The target is bacterial endonuclease IV.

Target sequence: MKYVGAHVSASGGLANAAIRAAEIEATAFALFTKNQRQWRAAPLSDETIAEFKAACEKYHFGPGQILPHDSYLINLGHPVEEALEKSRDAFIDEMTRCQQLGLTLLNFHPGSHLQQIPEEECLARIAESINIALAKTEGVTAVIENTAGQGSNLGFKFEHLAAIIDGVGR

Starting nanobody, numbered sequentially along the chain: QVQLQESGGGLVQPGGSLRLSCIASGRTESILYSGWFRQVPGKERTFVSGIHDDDDDPYYVNSVKGRFTISRDRAKNTVYLQMNSLKPEDTAVYYCAAGKSGPTYKYWGQGTQVTVSS

All structures and outcomes described here were computed, and remain plausible predictions that no measurement has verified.

## Step 1: Ser101 and Thr104

The binder received p.Ser101Gly and p.Thr104Ile in CDR3. Ser101 had rested against target Tyr72, while Thr104 grazed target Ser112, Gln150, Ser152 and Asn153. The pair made predicted binding much weaker. No reliable pose emerged; glycine may have loosened the loop, though either mutation could have been responsible.

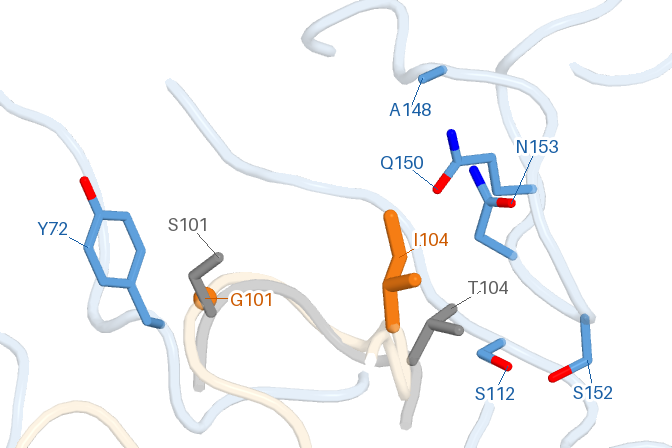
p.Thr104Ile and p.Ser101Gly with target Tyr72, Ser112 and Asn153; close-ups show old side chains gray, new ones orange and target residues blue. Each close-up shows one of several predicted models, with close polar atoms joined by dashes; the discussion ignores those that don't recur across predictions.

## Step 2: Tyr59 and Gly102

Next came p.Tyr59Met and p.Gly102Pro. CDR2's Tyr59 had packed against helical target residues Glu82 and Ala83, and Gly102 had brushed target Tyr72 and His109. With both mutations in place, modelled binding was far weaker than the incumbent's. The pose was uncertain. Methionine lacked the flat ring, and proline may have strained CDR3.

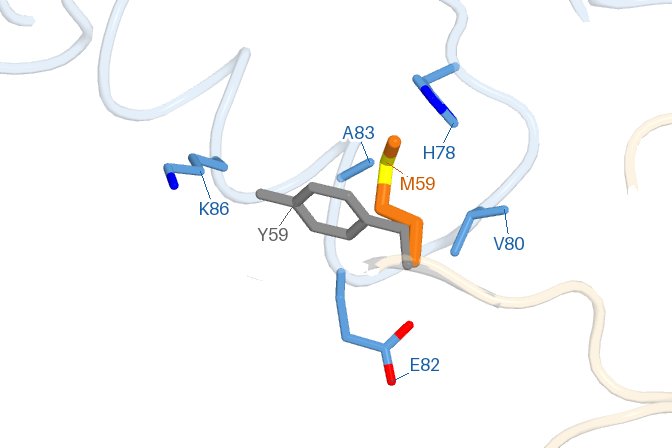
p.Tyr59Met, overlaid on the earlier pose, with target Glu82, Ala83 and Lys86.

## Step 3: Asp55 and Pro103

The mutations p.Asp55Asn and p.Pro103Gly replaced a CDR2 salt bridge to target Lys86 and a proline nestled against target Asn75, His109, Gly111 and Ser112. This sequence was predicted to bind much more loosely. Its contacts were unresolved, but losing proline plausibly cost both packing and loop rigidity.

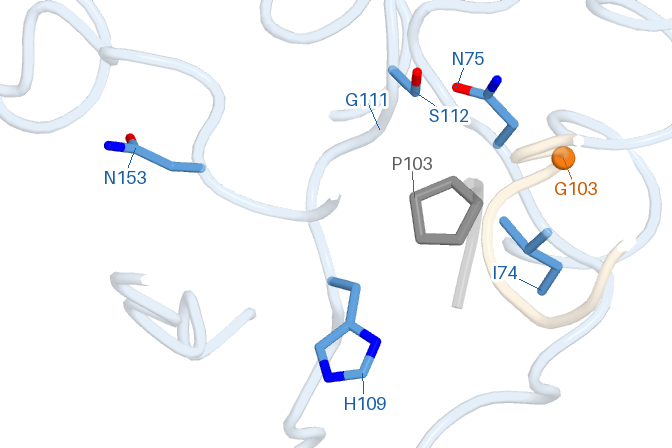
p.Pro103Gly with target Asn75, His109, Gly111 and Ser112.

## Step 4: Tyr59 and Thr104

Here p.Tyr59Gln altered the ring lying on target Glu82 and Ala83, and p.Thr104Val the light contact around target Asn153. Predicted affinity fell sharply. No dependable pose remained. Valine kept threonine's shape without its hydroxyl, while glutamine probably covered the helix less well than tyrosine.

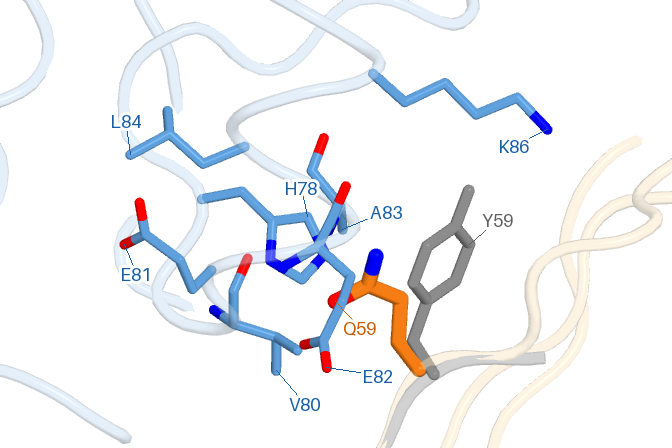
p.Tyr59Gln, overlaid on the earlier pose, with target Glu82, Ala83 and Lys86.

## Step 5: Tyr59 and Thr104

The same contacts, with the target's helix and its Asn153 loop, were altered by p.Tyr59Glu and p.Thr104Met. The computed verdict was destabilizing for binding. The loss was clear though smaller, and the pose again uncertain. Glutamate might have been repelled by target Glu82 yet partly compensated by target Lys86.

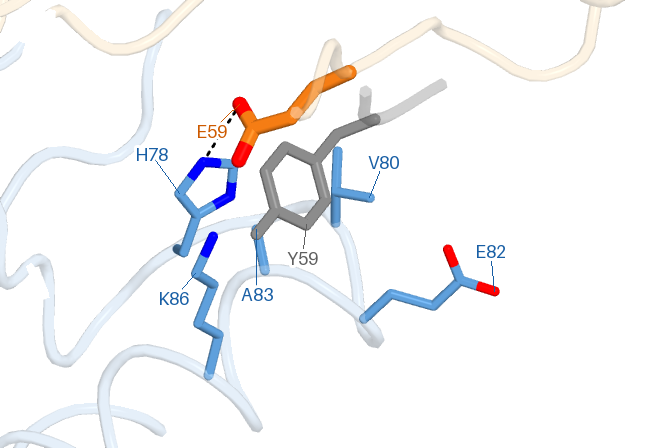
p.Tyr59Glu with target Glu82, Ala83 and Lys86.

## Step 6: Leu32 and Tyr59

This step combined p.Leu32Lys with p.Tyr59Trp. CDR1's Leu32 had packed against target Arg37, Tyr72 and Leu73, and Tyr59 against the helix. The predicted result was a large loss relative to the incumbent. No trustworthy pose was found. Lysine likely suited a greasy patch beside an arginine poorly, and tryptophan may have been too bulky.

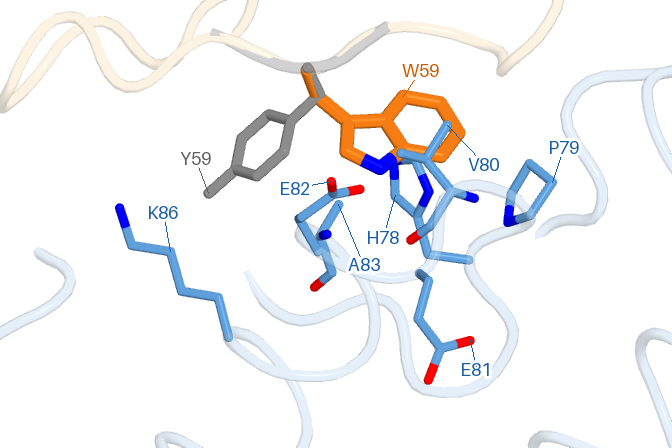
p.Tyr59Trp, overlaid on the earlier pose, with target Val80, Glu82 and Ala83.

## Step 7: Ser30 and Tyr59

The mutation p.Ser30Phe changed a residue whose backbone hydrogen-bonded to target Arg37, and p.Tyr59Ser removed the ring from target Glu82 and Ala83. Together they made modelled binding far weaker, leaving the pose undetermined. The accumulated losses suggested that tyrosine fitted this site particularly well, although it was never mutated alone.

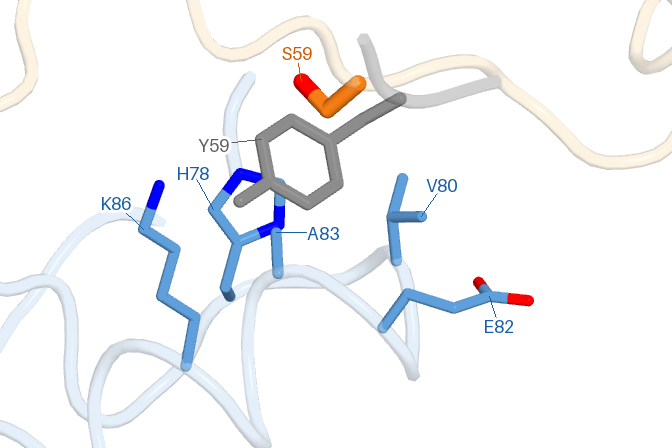
p.Tyr59Ser with target Glu82, Ala83 and Lys86.

## Step 8: Pro58 and Lys100

The binder received p.Pro58Thr and p.Lys100Phe. Pro58 had made no lasting target contact, and Lys100 only skimmed target Tyr72. With these in place, predicted binding was stronger, and the variant became the incumbent.

Neither new residue added direct contact. Binder His52 gained a hydrogen bond to target Trp39, while binder Phe47 and Ser101 lost packing on target Gln116 and Tyr72, respectively. The benefit may have come indirectly, through loop shape.

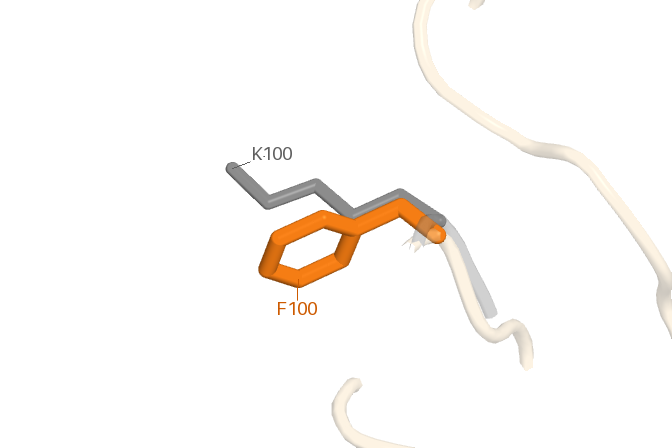
p.Lys100Phe, with no target residue close enough to draw.

## Step 9: Asp54 and Pro103

Next were p.Asp54Ile and p.Pro103Val. Asp54 had packed on target Gln38 and Trp39 and hydrogen-bonded to the latter's backbone; Pro103 had sat against the target's His109 loop. The sequence was expected to bind far more loosely. It had no credible pose. Isoleucine's side chain could not hydrogen-bond, and valine lacked proline's constraining ring.

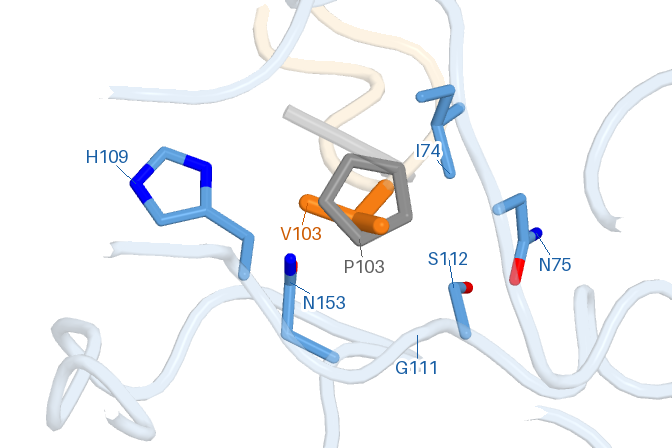
p.Pro103Val with target Asn75, His109, Gly111 and Ser112.

## Step 10: Asp54 and Ser101

The mutations p.Asp54Met and p.Ser101Phe replaced the partner of target Trp39's backbone and a serine now just grazing target Tyr72 and His109. Computed affinity was greatly reduced. Contacts could not be assigned, but methionine probably forfeited the hydrogen bond, and phenylalanine may have crowded CDR3.

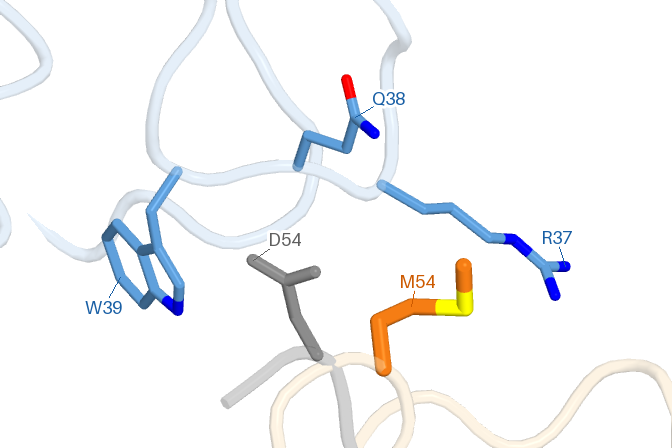
p.Asp54Met with target Arg37, Gln38 and Trp39.

## Step 11: His52 and Ser101

Here p.His52Asp accompanied p.Ser101Thr. His52 had packed against and hydrogen-bonded to target Trp39, while Ser101 lay lightly on target Tyr72 and His109. The predicted verdict was stabilizing for binding, and both mutations were carried forward.

Asp52 kept both Trp39 interactions and added a salt bridge to target Lys86; Thr101 packed on Tyr72. The short carboxylate and the extra methyl group could each have helped.

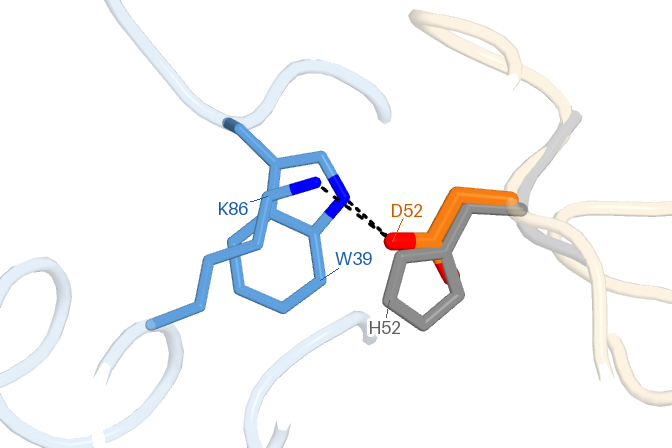
p.His52Asp with target Trp39 and Lys86.

## Step 12: Tyr33 and Asp55

The mutation p.Tyr33Leu replaced a ring in faint contact with target Tyr72 and Leu73, and p.Asp55Leu a salt-bridge partner of target Lys86. The modelled result was parity with the incumbent, which was retained.

Leu33 grazed only Leu73. Leu55 packed on target Trp39, and binder Asp52 also lost its bridge to Lys86. Hydrophobic packing apparently offset the lost charge pairing.

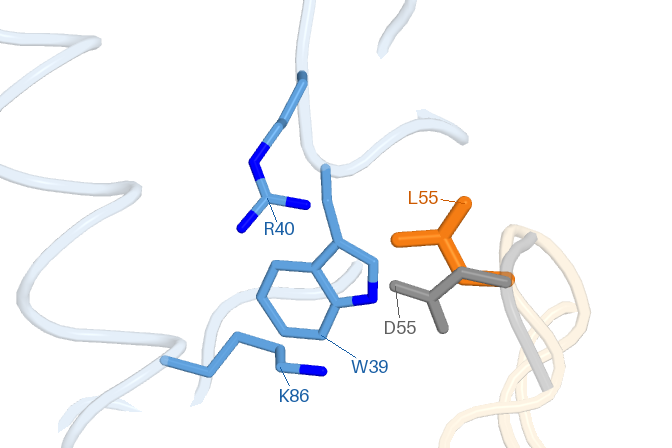
p.Asp55Leu with target Trp39, Arg40 and Lys86.

## Step 13: Glu29 and Asp55

This step paired p.Glu29Gln with p.Asp55Asn. Glu29's backbone had hydrogen-bonded to target Arg37, and Asp55 had bridged to target Lys86. These mutations made predicted binding much weaker, with no settled pose. Both removed negative charge near basic target residues, and asparagine presumably lacked leucine's compensating packing.

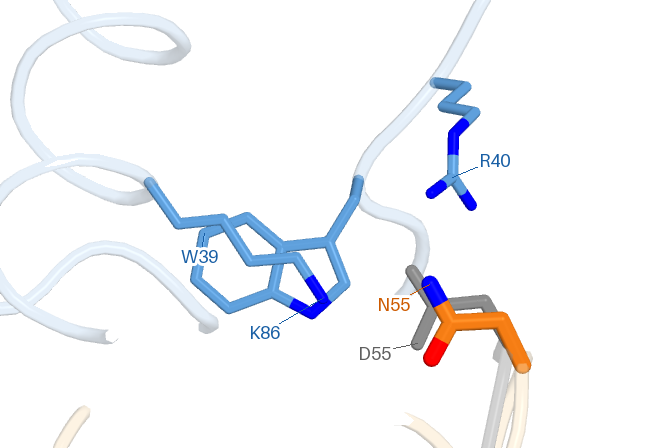
p.Asp55Asn with target Trp39, Arg40 and Lys86.

## Step 14: Asp54 and Asp57

The mutations p.Asp54Gln and p.Asp57Asn neutralized CDR2 aspartates that had engaged target Trp39's backbone and target Lys86, respectively. With both present, computed binding was far weaker than the incumbent's. The pose was unreliable. Glutamine may have been too long for the hydrogen bond, and asparagine could not form a salt bridge.

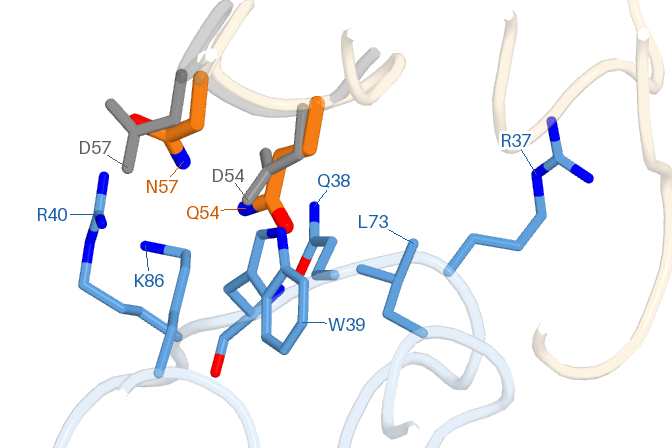
p.Asp54Gln and p.Asp57Asn with target Gln38, Trp39 and Lys86.

## Step 15: Asp52 and Asp57

Here p.Asp52Glu joined p.Asp57Asn. Both aspartates had bridged to target Lys86, and Asp52 also held target Trp39. The sequence was predicted to bind much more loosely.

Glu52 preserved its predecessor's contacts, but Asn57 scarcely reached Lys86. Binder Tyr59 lost a hydrogen bond to that lysine, and binder Glu44 and Pro103 lost packing on target Gln115 and His109. New packing on target Val80 and Gln116 evidently did not compensate. Disruption around Lys86 was the likeliest cause.

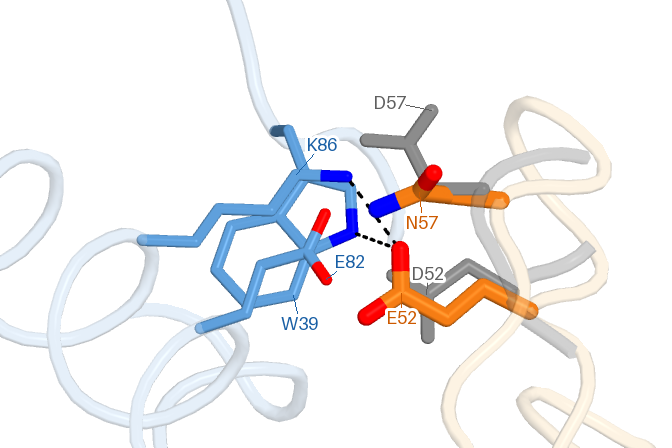
p.Asp52Glu and p.Asp57Asn with target Trp39, Glu82 and Lys86.

## Step 16: Ile31 and Lys106

The binder received p.Ile31Trp in CDR1 and p.Lys106Asp in CDR3. Ile31's backbone had hydrogen-bonded to target Arg37; Lys106 had no persistent target contact. Predicted affinity improved, and this variant became the incumbent.

Trp31 only brushed Arg37, and Asp106 stayed clear of the target. However, binder Phe100 now packed on Arg37 and hydrogen-bonded to it through its backbone, and binder Pro103 reached target Asn153. Binder Glu29 lost its bond to Arg37, and Thr101 its packing on target Tyr72. The gain probably reflected rearranged loops.

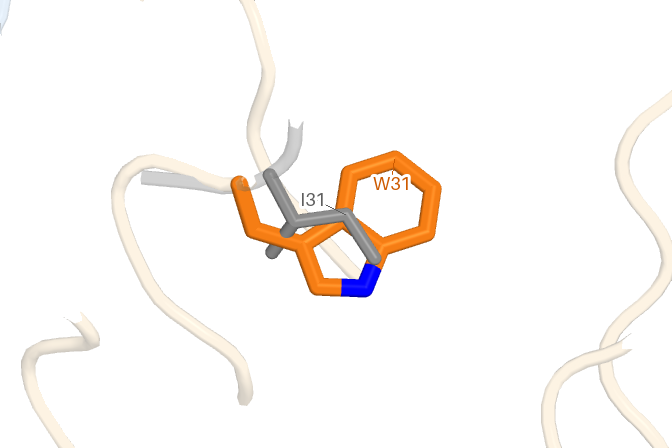
p.Ile31Trp, with no target residue close enough to draw.

## What the predictions favored

The best design carried p.Ile31Trp, p.His52Asp, p.Pro58Thr, p.Lys100Phe, p.Ser101Thr and p.Lys106Asp. It had a confidently modelled interface and far stronger predicted binding than the start.

Final sequence: QVQLQESGGGLVQPGGSLRLSCIASGRTESWLYSGWFRQVPGKERTFVSGIDDDDDDTYYVNSVKGRFTISRDRAKNTVYLQMNSLKPEDTAVYYCAAGFTGPTYDYWGQGTQVTVSS

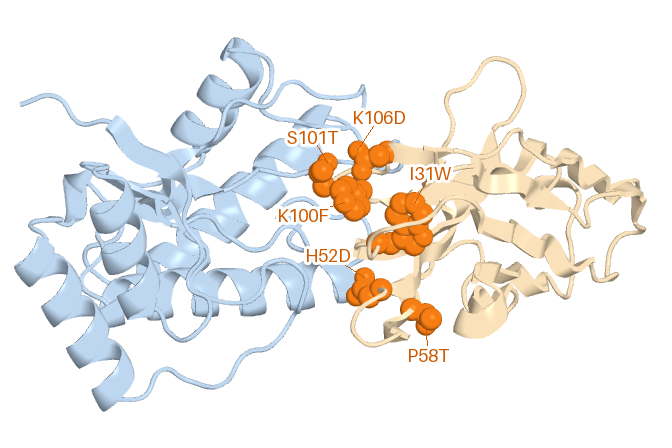
The final complex, with target pale blue, binder pale orange and side chains differing from the start as orange spheres.

The predictions favored short acidic side chains in CDR2: Asp52, Asp55 and Asp57 around target Lys86, and Asp54 against target Trp39's backbone. They also favored Tyr59 on the target's helix, hydrophobic Leu32 on target Tyr72 and Leu73, Phe100 beside target Arg37, a small residue at binder position 101, and rigid Pro103 against the target's His109 loop.

Further contacts went untested: binder Phe37, Phe47 and Tyr105 gathered aromatic rings around target Leu114, and binder Lys65 paired with target Glu82.

Because mutations came in pairs, individual effects remained inferences. On that basis, the predictions argued against replacing Tyr59, Asp54, Pro103 or Thr104, placing a positive charge at binder position 32, or neutralizing CDR2's acids without supplying packing in return.